The starting design is a nanobody of 117 residues, set against an ATP-binding protein from a Clostridiaceae bacterium. Its CDR loops meet a helix and the neighbouring strands of the target, while framework residues lie against the end of that helix and the loop beyond. Every structure and binding change described here is a computational prediction, and none has been observed.

Target: MIKVIYGPKGTGKTKLLVDSANRMAKQAKGTVVFIDDSTKLIYDLSHRIRFVNVSEYPPLNHESFFGFICGILSQDYDIEGIFIDRINFITKENIEEFESFFKKLKVLAENHKTLFFITLNGPAEKMPDFLRQYTE

Starting design: QVQLAESGGGLVQPGGSLRLSCSASGGTSSIFVMGWYRQAPGKQRELVASISMDSSSRTNYADSVKGRFTISRDNVEKRVYLEMNNLKPEDTAVYYCNALKITGEYWGQGTQVTVSS

Computed backbone of the complex, before any changes:
Amino acid sequence: MIKVIYGPKGTGKTKLLVDSANRMAKQAKGTVVFIDDSTKLIYDLSHRIRFVNVSEYPPLNHESFFGFICGILSQDYDIEGIFIDRINFITKENIEEFESFFKKLKVLAENHKTLFFITLNGPAEKMPDFLRQYTE
Amino acid sequence: QVQLAESGGGLVQPGGSLRLSCSASGGTSSIFVMGWYRQAPGKQRELVASISMDSSSRTNYADSVKGRFTISRDNVEKRVYLEMNNLKPEDTAVYYCNALKITGEYWGQGTQVTVSS
Repeated sequence: MIKVIYGPKGTGKTKLLVDSANRMAKQAKGTVVFIDDSTKLIYDLSHRIRFVNVSEYPPLNHESFFGFICGILSQDYDIEGIFIDRINFITKENIEEFESFFKKLKVLAENHKTLFFITLNGPAEKMPDFLRQYTE
Repeated sequence: QVQLAESGGGLVQPGGSLRLSCSASGGTSSIFVMGWYRQAPGKQRELVASISMDSSSRTNYADSVKGRFTISRDNVEKRVYLEMNNLKPEDTAVYYCNALKITGEYWGQGTQVTVSS
């Protein structure tokens, strides 16, 4: 399952993501991973969450970020959920660049039985059509 | 918002069995986990079992109920079941259905389970 929270900056998406990660970690037996491009959120997250700061590594695009996620999953087969804040800020790419990424991620999520929760910043009226299947 | 309805609680003898049911209604398409918590008098609410609502149906159990309790879900509806076998007096509690969405956490009203001679 892949769920996307899309909307403008400052609409509370990051808080929803953090709160959901903490709720999942409270009941999960396996690992919950939270991926961000800074350490600003680390103190808002349960100590049971594996925090990954992508800014510690060379710059990523959507293709190399997909490989990065595969690397995370290859180390730990008990990852139950992966939470990704502001994915288009991590890669500094337009949202339109992510259609193939989400197609591949859907297959990856099925094969590894992993839930993905992702935030994207953008104007509500400009949401790409391919994201509709992942939104509430 | 999401509404949760529990059924199936009651009084049962030690060693007996019960089946709890929970149905979700009202904006259920984004529920990613459902489960059961319980609260005995004077104790904190504790997780009993949970199930992911994706195709994997990944399950989690409290150590105290492993091998005795089974969580399952309906493939068509947002409904979960808790099969409770070999019940013990320490299983006596109010059992609450729980659902997680990205936008919030939801609880049922609870159903009493009493295990007593």

Numbering runs sequentially along each chain, with no antibody scheme. The binder's F32, D54 and I102 cover a largely nonpolar patch formed by the target's M1, I5, L115 and F117. Its L100 and E105 rest on target R23, L47 and N60 meet target Q27, and R58 reaches target E80 and K113. This design serves as the current lead until a variant betters it.

The first step is G104T in CDR3, where the glycine only grazes target R23. Given this edit, the model would expect diminished binding. It finds no reliable placement for the variant, so contacts offer no explanation, and the edit is dropped.

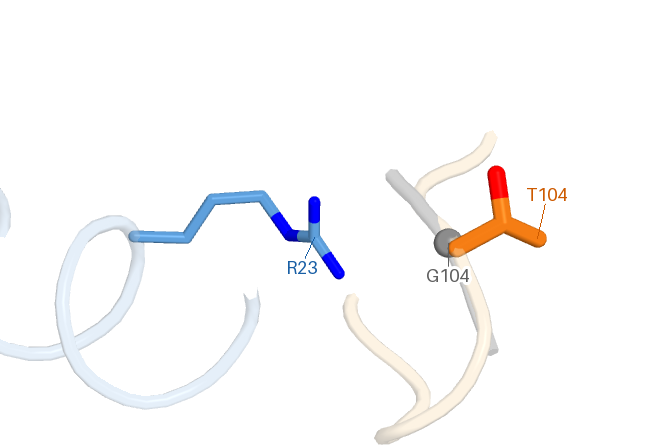
G104T beside target R23, with the old side chain in gray, the new one in orange and target residues in blue. Dashes in these pictures mark polar contacts in a single prediction; the text follows the consensus of the predictions, so the two can differ.

The next step combines F32R, S50R and L100P. F32 in CDR1 lies on the target's M1, L115 and F117, S50 in CDR2 brushes its Q27, and L100 in CDR3 leans on its R23. Under these edits, predicted affinity goes down, and no dependable pose emerges. A charge on the nonpolar patch or a proline constraining CDR3 could each be responsible. None of the three is kept.

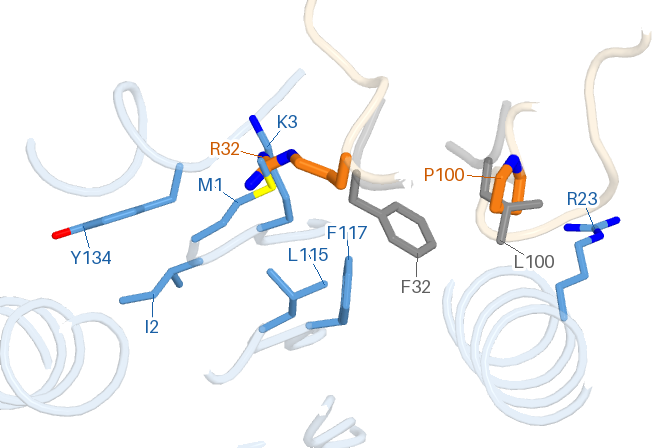
F32R and L100P, laid onto the earlier pose, near target M1, R23, L115 and F117.

S30T, S50E and K101R alter one marginal contact in each CDR: S30 with the target's K3 and E136, S50 with its Q27, and K101 with its S20. Computed affinity falls below that of the current lead, which stays. The complex cannot be modelled with confidence, and the loss cannot be assigned to any one edit.

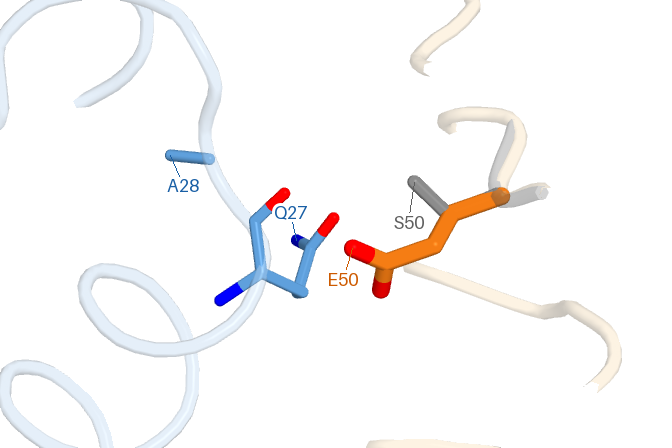
S50E, laid onto the earlier pose, near target Q27 and A28.

I102F changes a CDR3 residue that sits against the target's I5, S20 and F117 and hydrogen-bonds to S20 through its own backbone. This binder is predicted to be looser than the current lead and is set aside. Its pose is uncertain, but a rigid aromatic ring may fit poorly in a space that accepts an aliphatic chain.

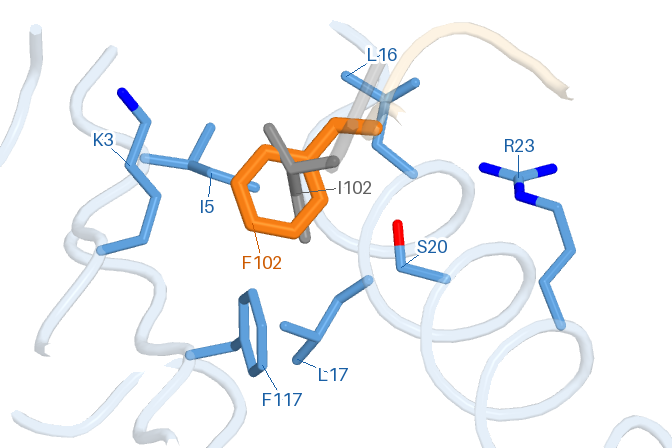
I102F among target I5, L16, S20 and F117.

F32N comes with T103K. The phenylalanine covers the target's M1, L115 and F117, while T103 in CDR3 just reaches its L16. On this prediction, the pair would make binding weaker, and neither edit is retained. No trustworthy pose results. The loss of a ring from the nonpolar patch is a plausible cause, though the lysine may contribute.

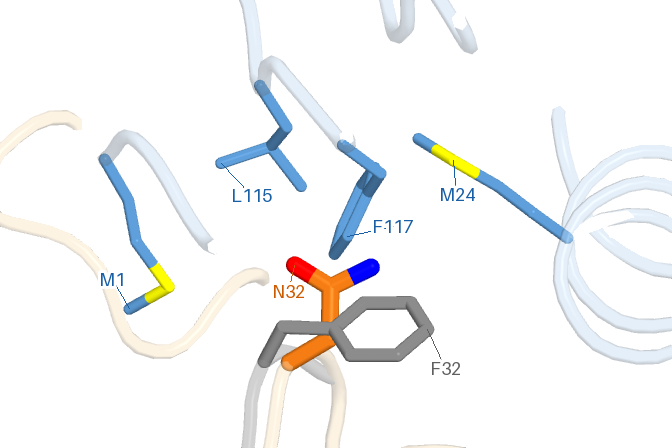
F32N, laid onto the earlier pose, near target M1, M24, L115 and F117.

S56Y enlarges a CDR2 serine that rests against target K113. Introduced into the current lead, it produces essentially no net change in predicted binding. The tyrosine hydrogen-bonds to the target backbone at M1, A109 and E110 and lies against E110, K113, T114 and L115. The cost of stripping water from these polar groups may offset the new bonds. The serine stays.

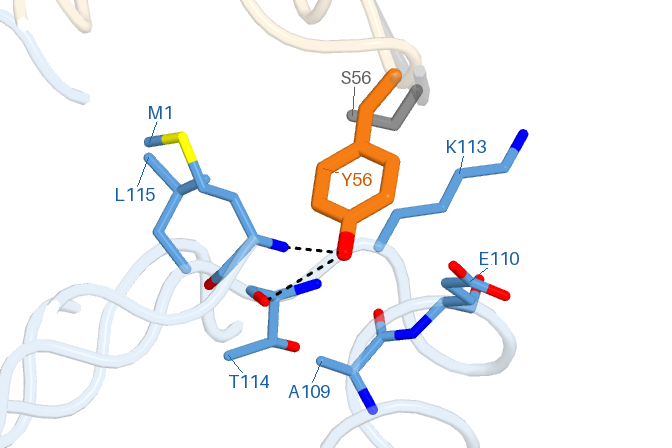
S56Y with target M1, A109, E110, K113, T114 and L115.

The following step pairs F32Y with D54N in CDR2. Both original residues touch the target's M1 and L115, and F32 also meets its F117. Given these edits, the model would expect improved binding. Y32 preserves the ring's contacts, adds target M24 and hydrogen-bonds to target S20. N54 bonds to the backbone of target K113, and the binder's Y37 and S50 gain hydrogen bonds with target Q27. Adding a hydroxyl to the ring and removing a charge beside nonpolar surface could both help. The pair enters the current lead.

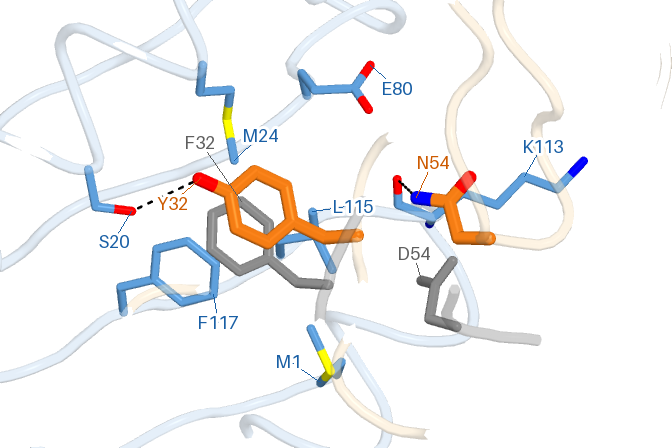
F32Y and D54N with target M1, S20, M24, K113, L115 and F117.

R58E reverses a charge in CDR2. In the current lead, the arginine forms salt bridges with the target's D78 and E80 and hydrogen-bonds to its backbone at Y77, I79 and K113. Under this edit, predicted affinity drops sharply, and the binder has no credible pose. Glutamate would face two acidic residues and cannot donate hydrogen bonds to backbone carbonyls, which probably accounts for the loss. The arginine remains.

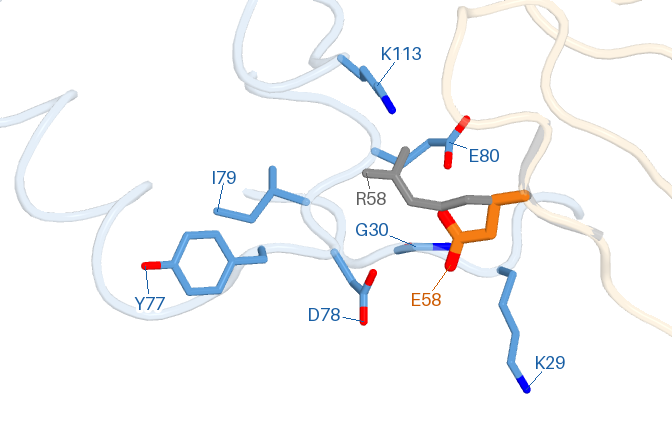
R58E, laid onto the earlier pose, near target Y77, D78, I79, E80 and K113.

V33R replaces a CDR1 valine that lies against target Q27. Computed affinity rises above that of the current lead. The arginine still touches Q27, extends to target A28 and forms a salt bridge with target E80, while the binder's S52 and R58 give up their hydrogen bond and salt bridge to that glutamate. The long side chain apparently does two jobs, covering the helix end with its stem and pairing a charge with its tip. The edit is carried forward.

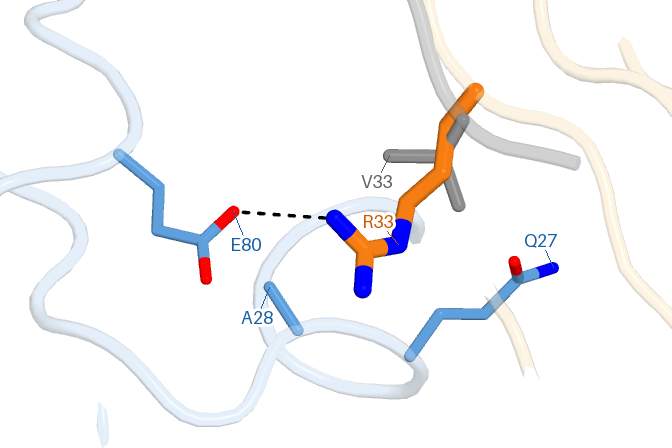
V33R with target Q27, A28 and E80.

R58E is then tried with R33 in place. Here R58 has a salt bridge to target D78 and rests against target E80. This variant is predicted to bind more loosely than the current lead. The glutamate contacts target K29 and bonds to its backbone, but sits close to the like charge of E80. R33 may soften the penalty compared with the earlier attempt, yet the acidic loop still seems to favor arginine, and R58 is kept.

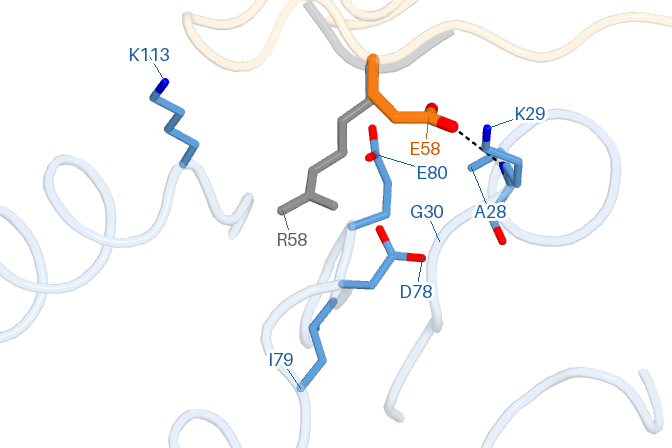
R58E with target K29, D78, I79 and E80.

The next step brings together T59D, I102L and G104T. T59 in CDR2 skims target K29 and G104 skims target R23, while I102 now contacts the target's I5 and F117 and bonds through its backbone to R23. On this prediction, the three would make binding stronger, and all join the current lead.

L102 lies against the target's M1, K3, F83 and F117, with a backbone hydrogen bond to S20, whereas D59 and T104 remain peripheral. The binder's R33 and S50 add contacts with target Q27, although S30 leaves target E136 and Y32 leaves target M1. A better fit of leucine against the strands is a reasonable guess, but no variant isolates it. G104T was unfavorable alone in the starting design, so it may be merely tolerated here.

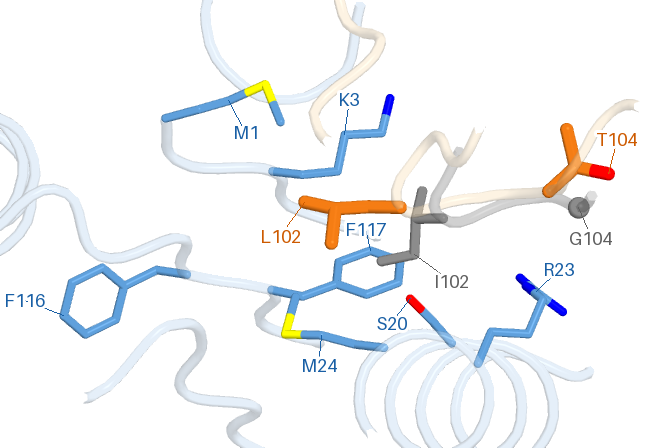
I102L and G104T with target M1, K3, S20, R23 and F117.

S30T, S50N and S55N follow. S30 and S55 make only glancing contact with the target's M1 and K113, respectively, while S50 both nestles against and hydrogen-bonds to its Q27. Introduced into the current lead, the edits produce a large loss in predicted binding and are discarded. T30 and N55 make fuller contact, and D59 gains a salt bridge to target K29. Around Q27, however, N50 keeps only a hydrogen bond, the binder's Y37 and L47 lose their packing, and its N98 loses a hydrogen bond. Disruption of this cluster, perhaps by the larger asparagine, seems to outweigh the gains.

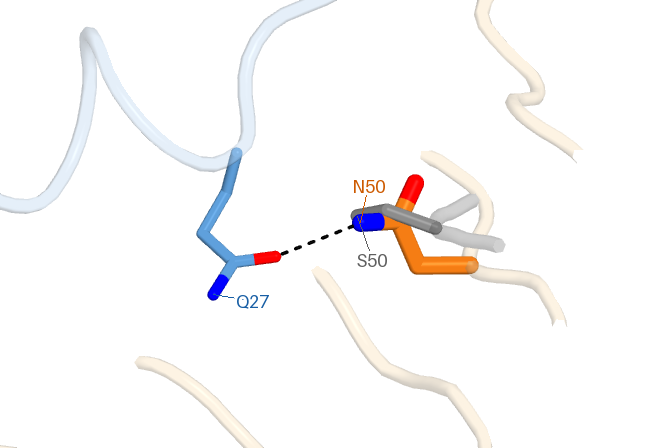
S50N beside target Q27.

L100V shortens a CDR3 side chain that spans the target's R23 and Q27. Given this edit, the model would expect greatly diminished binding. Valine retains R23 but no longer reaches Q27, and the binder's R33 and L47 also lose contact with that glutamine. New contacts, including Y32 with target M1 and T103 with target L16, do not appear to compensate. Leucine's length probably helps enclose Q27, and it stays.

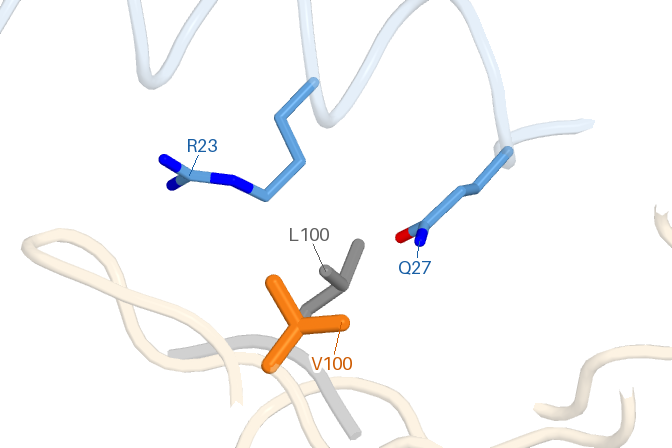
L100V with target R23 and Q27.

Y32D is paired with T103H. The tyrosine now lies on the target's M24 and L115, and the backbone of T103 hydrogen-bonds to target R23. Under these edits, predicted affinity falls steeply, with no convincing pose, and both are rejected. Burying a carboxylate against nonpolar residues would be costly, although the histidine's share is unknown.

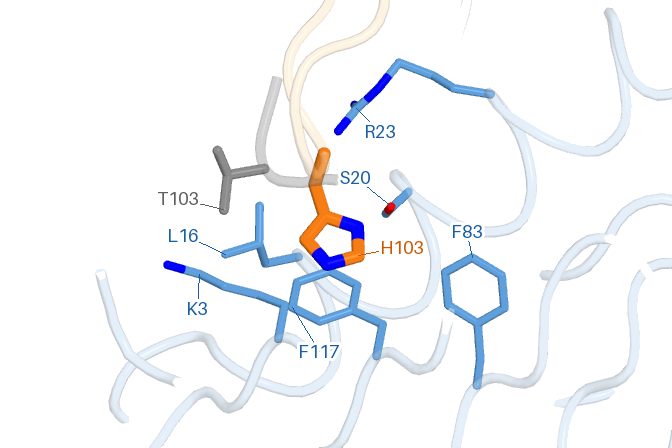
T103H, laid onto the earlier pose, near target L16, S20 and R23.

D59Y and L102T change a residue that scarcely meets target K29 and one seated against the target's M1, K3, F83 and F117. Computed affinity is far below that of the current lead, which stands. The pose is unresolved. A shorter, more polar threonine would plausibly leave the nonpolar surface underfilled, but an effect of the tyrosine cannot be excluded.

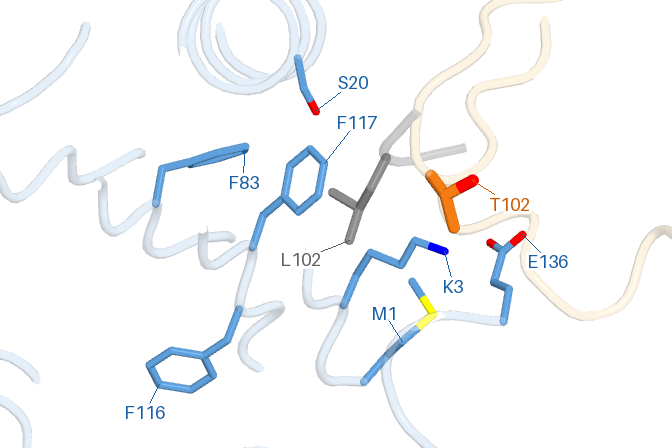
L102T, laid onto the earlier pose, near target M1, K3, F83 and F117.

The best design overall carries F32Y, V33R, D54N, T59D, I102L and G104T. It is predicted to bind far better than the starting design, and its interface is modelled with confidence.

Final design: QVQLAESGGGLVQPGGSLRLSCSASGGTSSIYRMGWYRQAPGKQRELVASISMNSSSRDNYADSVKGRFTISRDNVEKRVYLEMNNLKPEDTAVYYCNALKLTTEYWGQGTQVTVSS

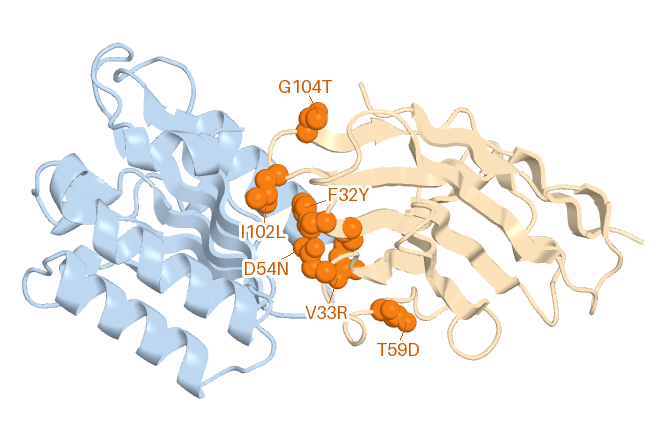
The whole final complex, with the target in pale blue, the binder in pale orange and the side chains that differ from the start as orange spheres.

The predictions favor a binder that serves three parts of this target. The nonpolar surface around the target's M1, M24, F83, L115 and F117 suits an aromatic ring at binder position 32 and an aliphatic chain, leucine in the best design, at 102. The acidic loop bearing target D78 and E80 favors arginines at binder positions 58 and 33. Target Q27 is best enclosed, with the binder's R33, Y37, L47, S50, N60, N98 and L100 around it.

The predictions argue against an acid at binder position 58, a shorter chain at 100 and phenylalanine at 102. Less firmly, because these edits came with others, they disfavor charged or small polar residues at 32, threonine at 102 and anything larger than serine at 50. Extra contacts elsewhere, as with tyrosine at 56, need not improve predicted binding.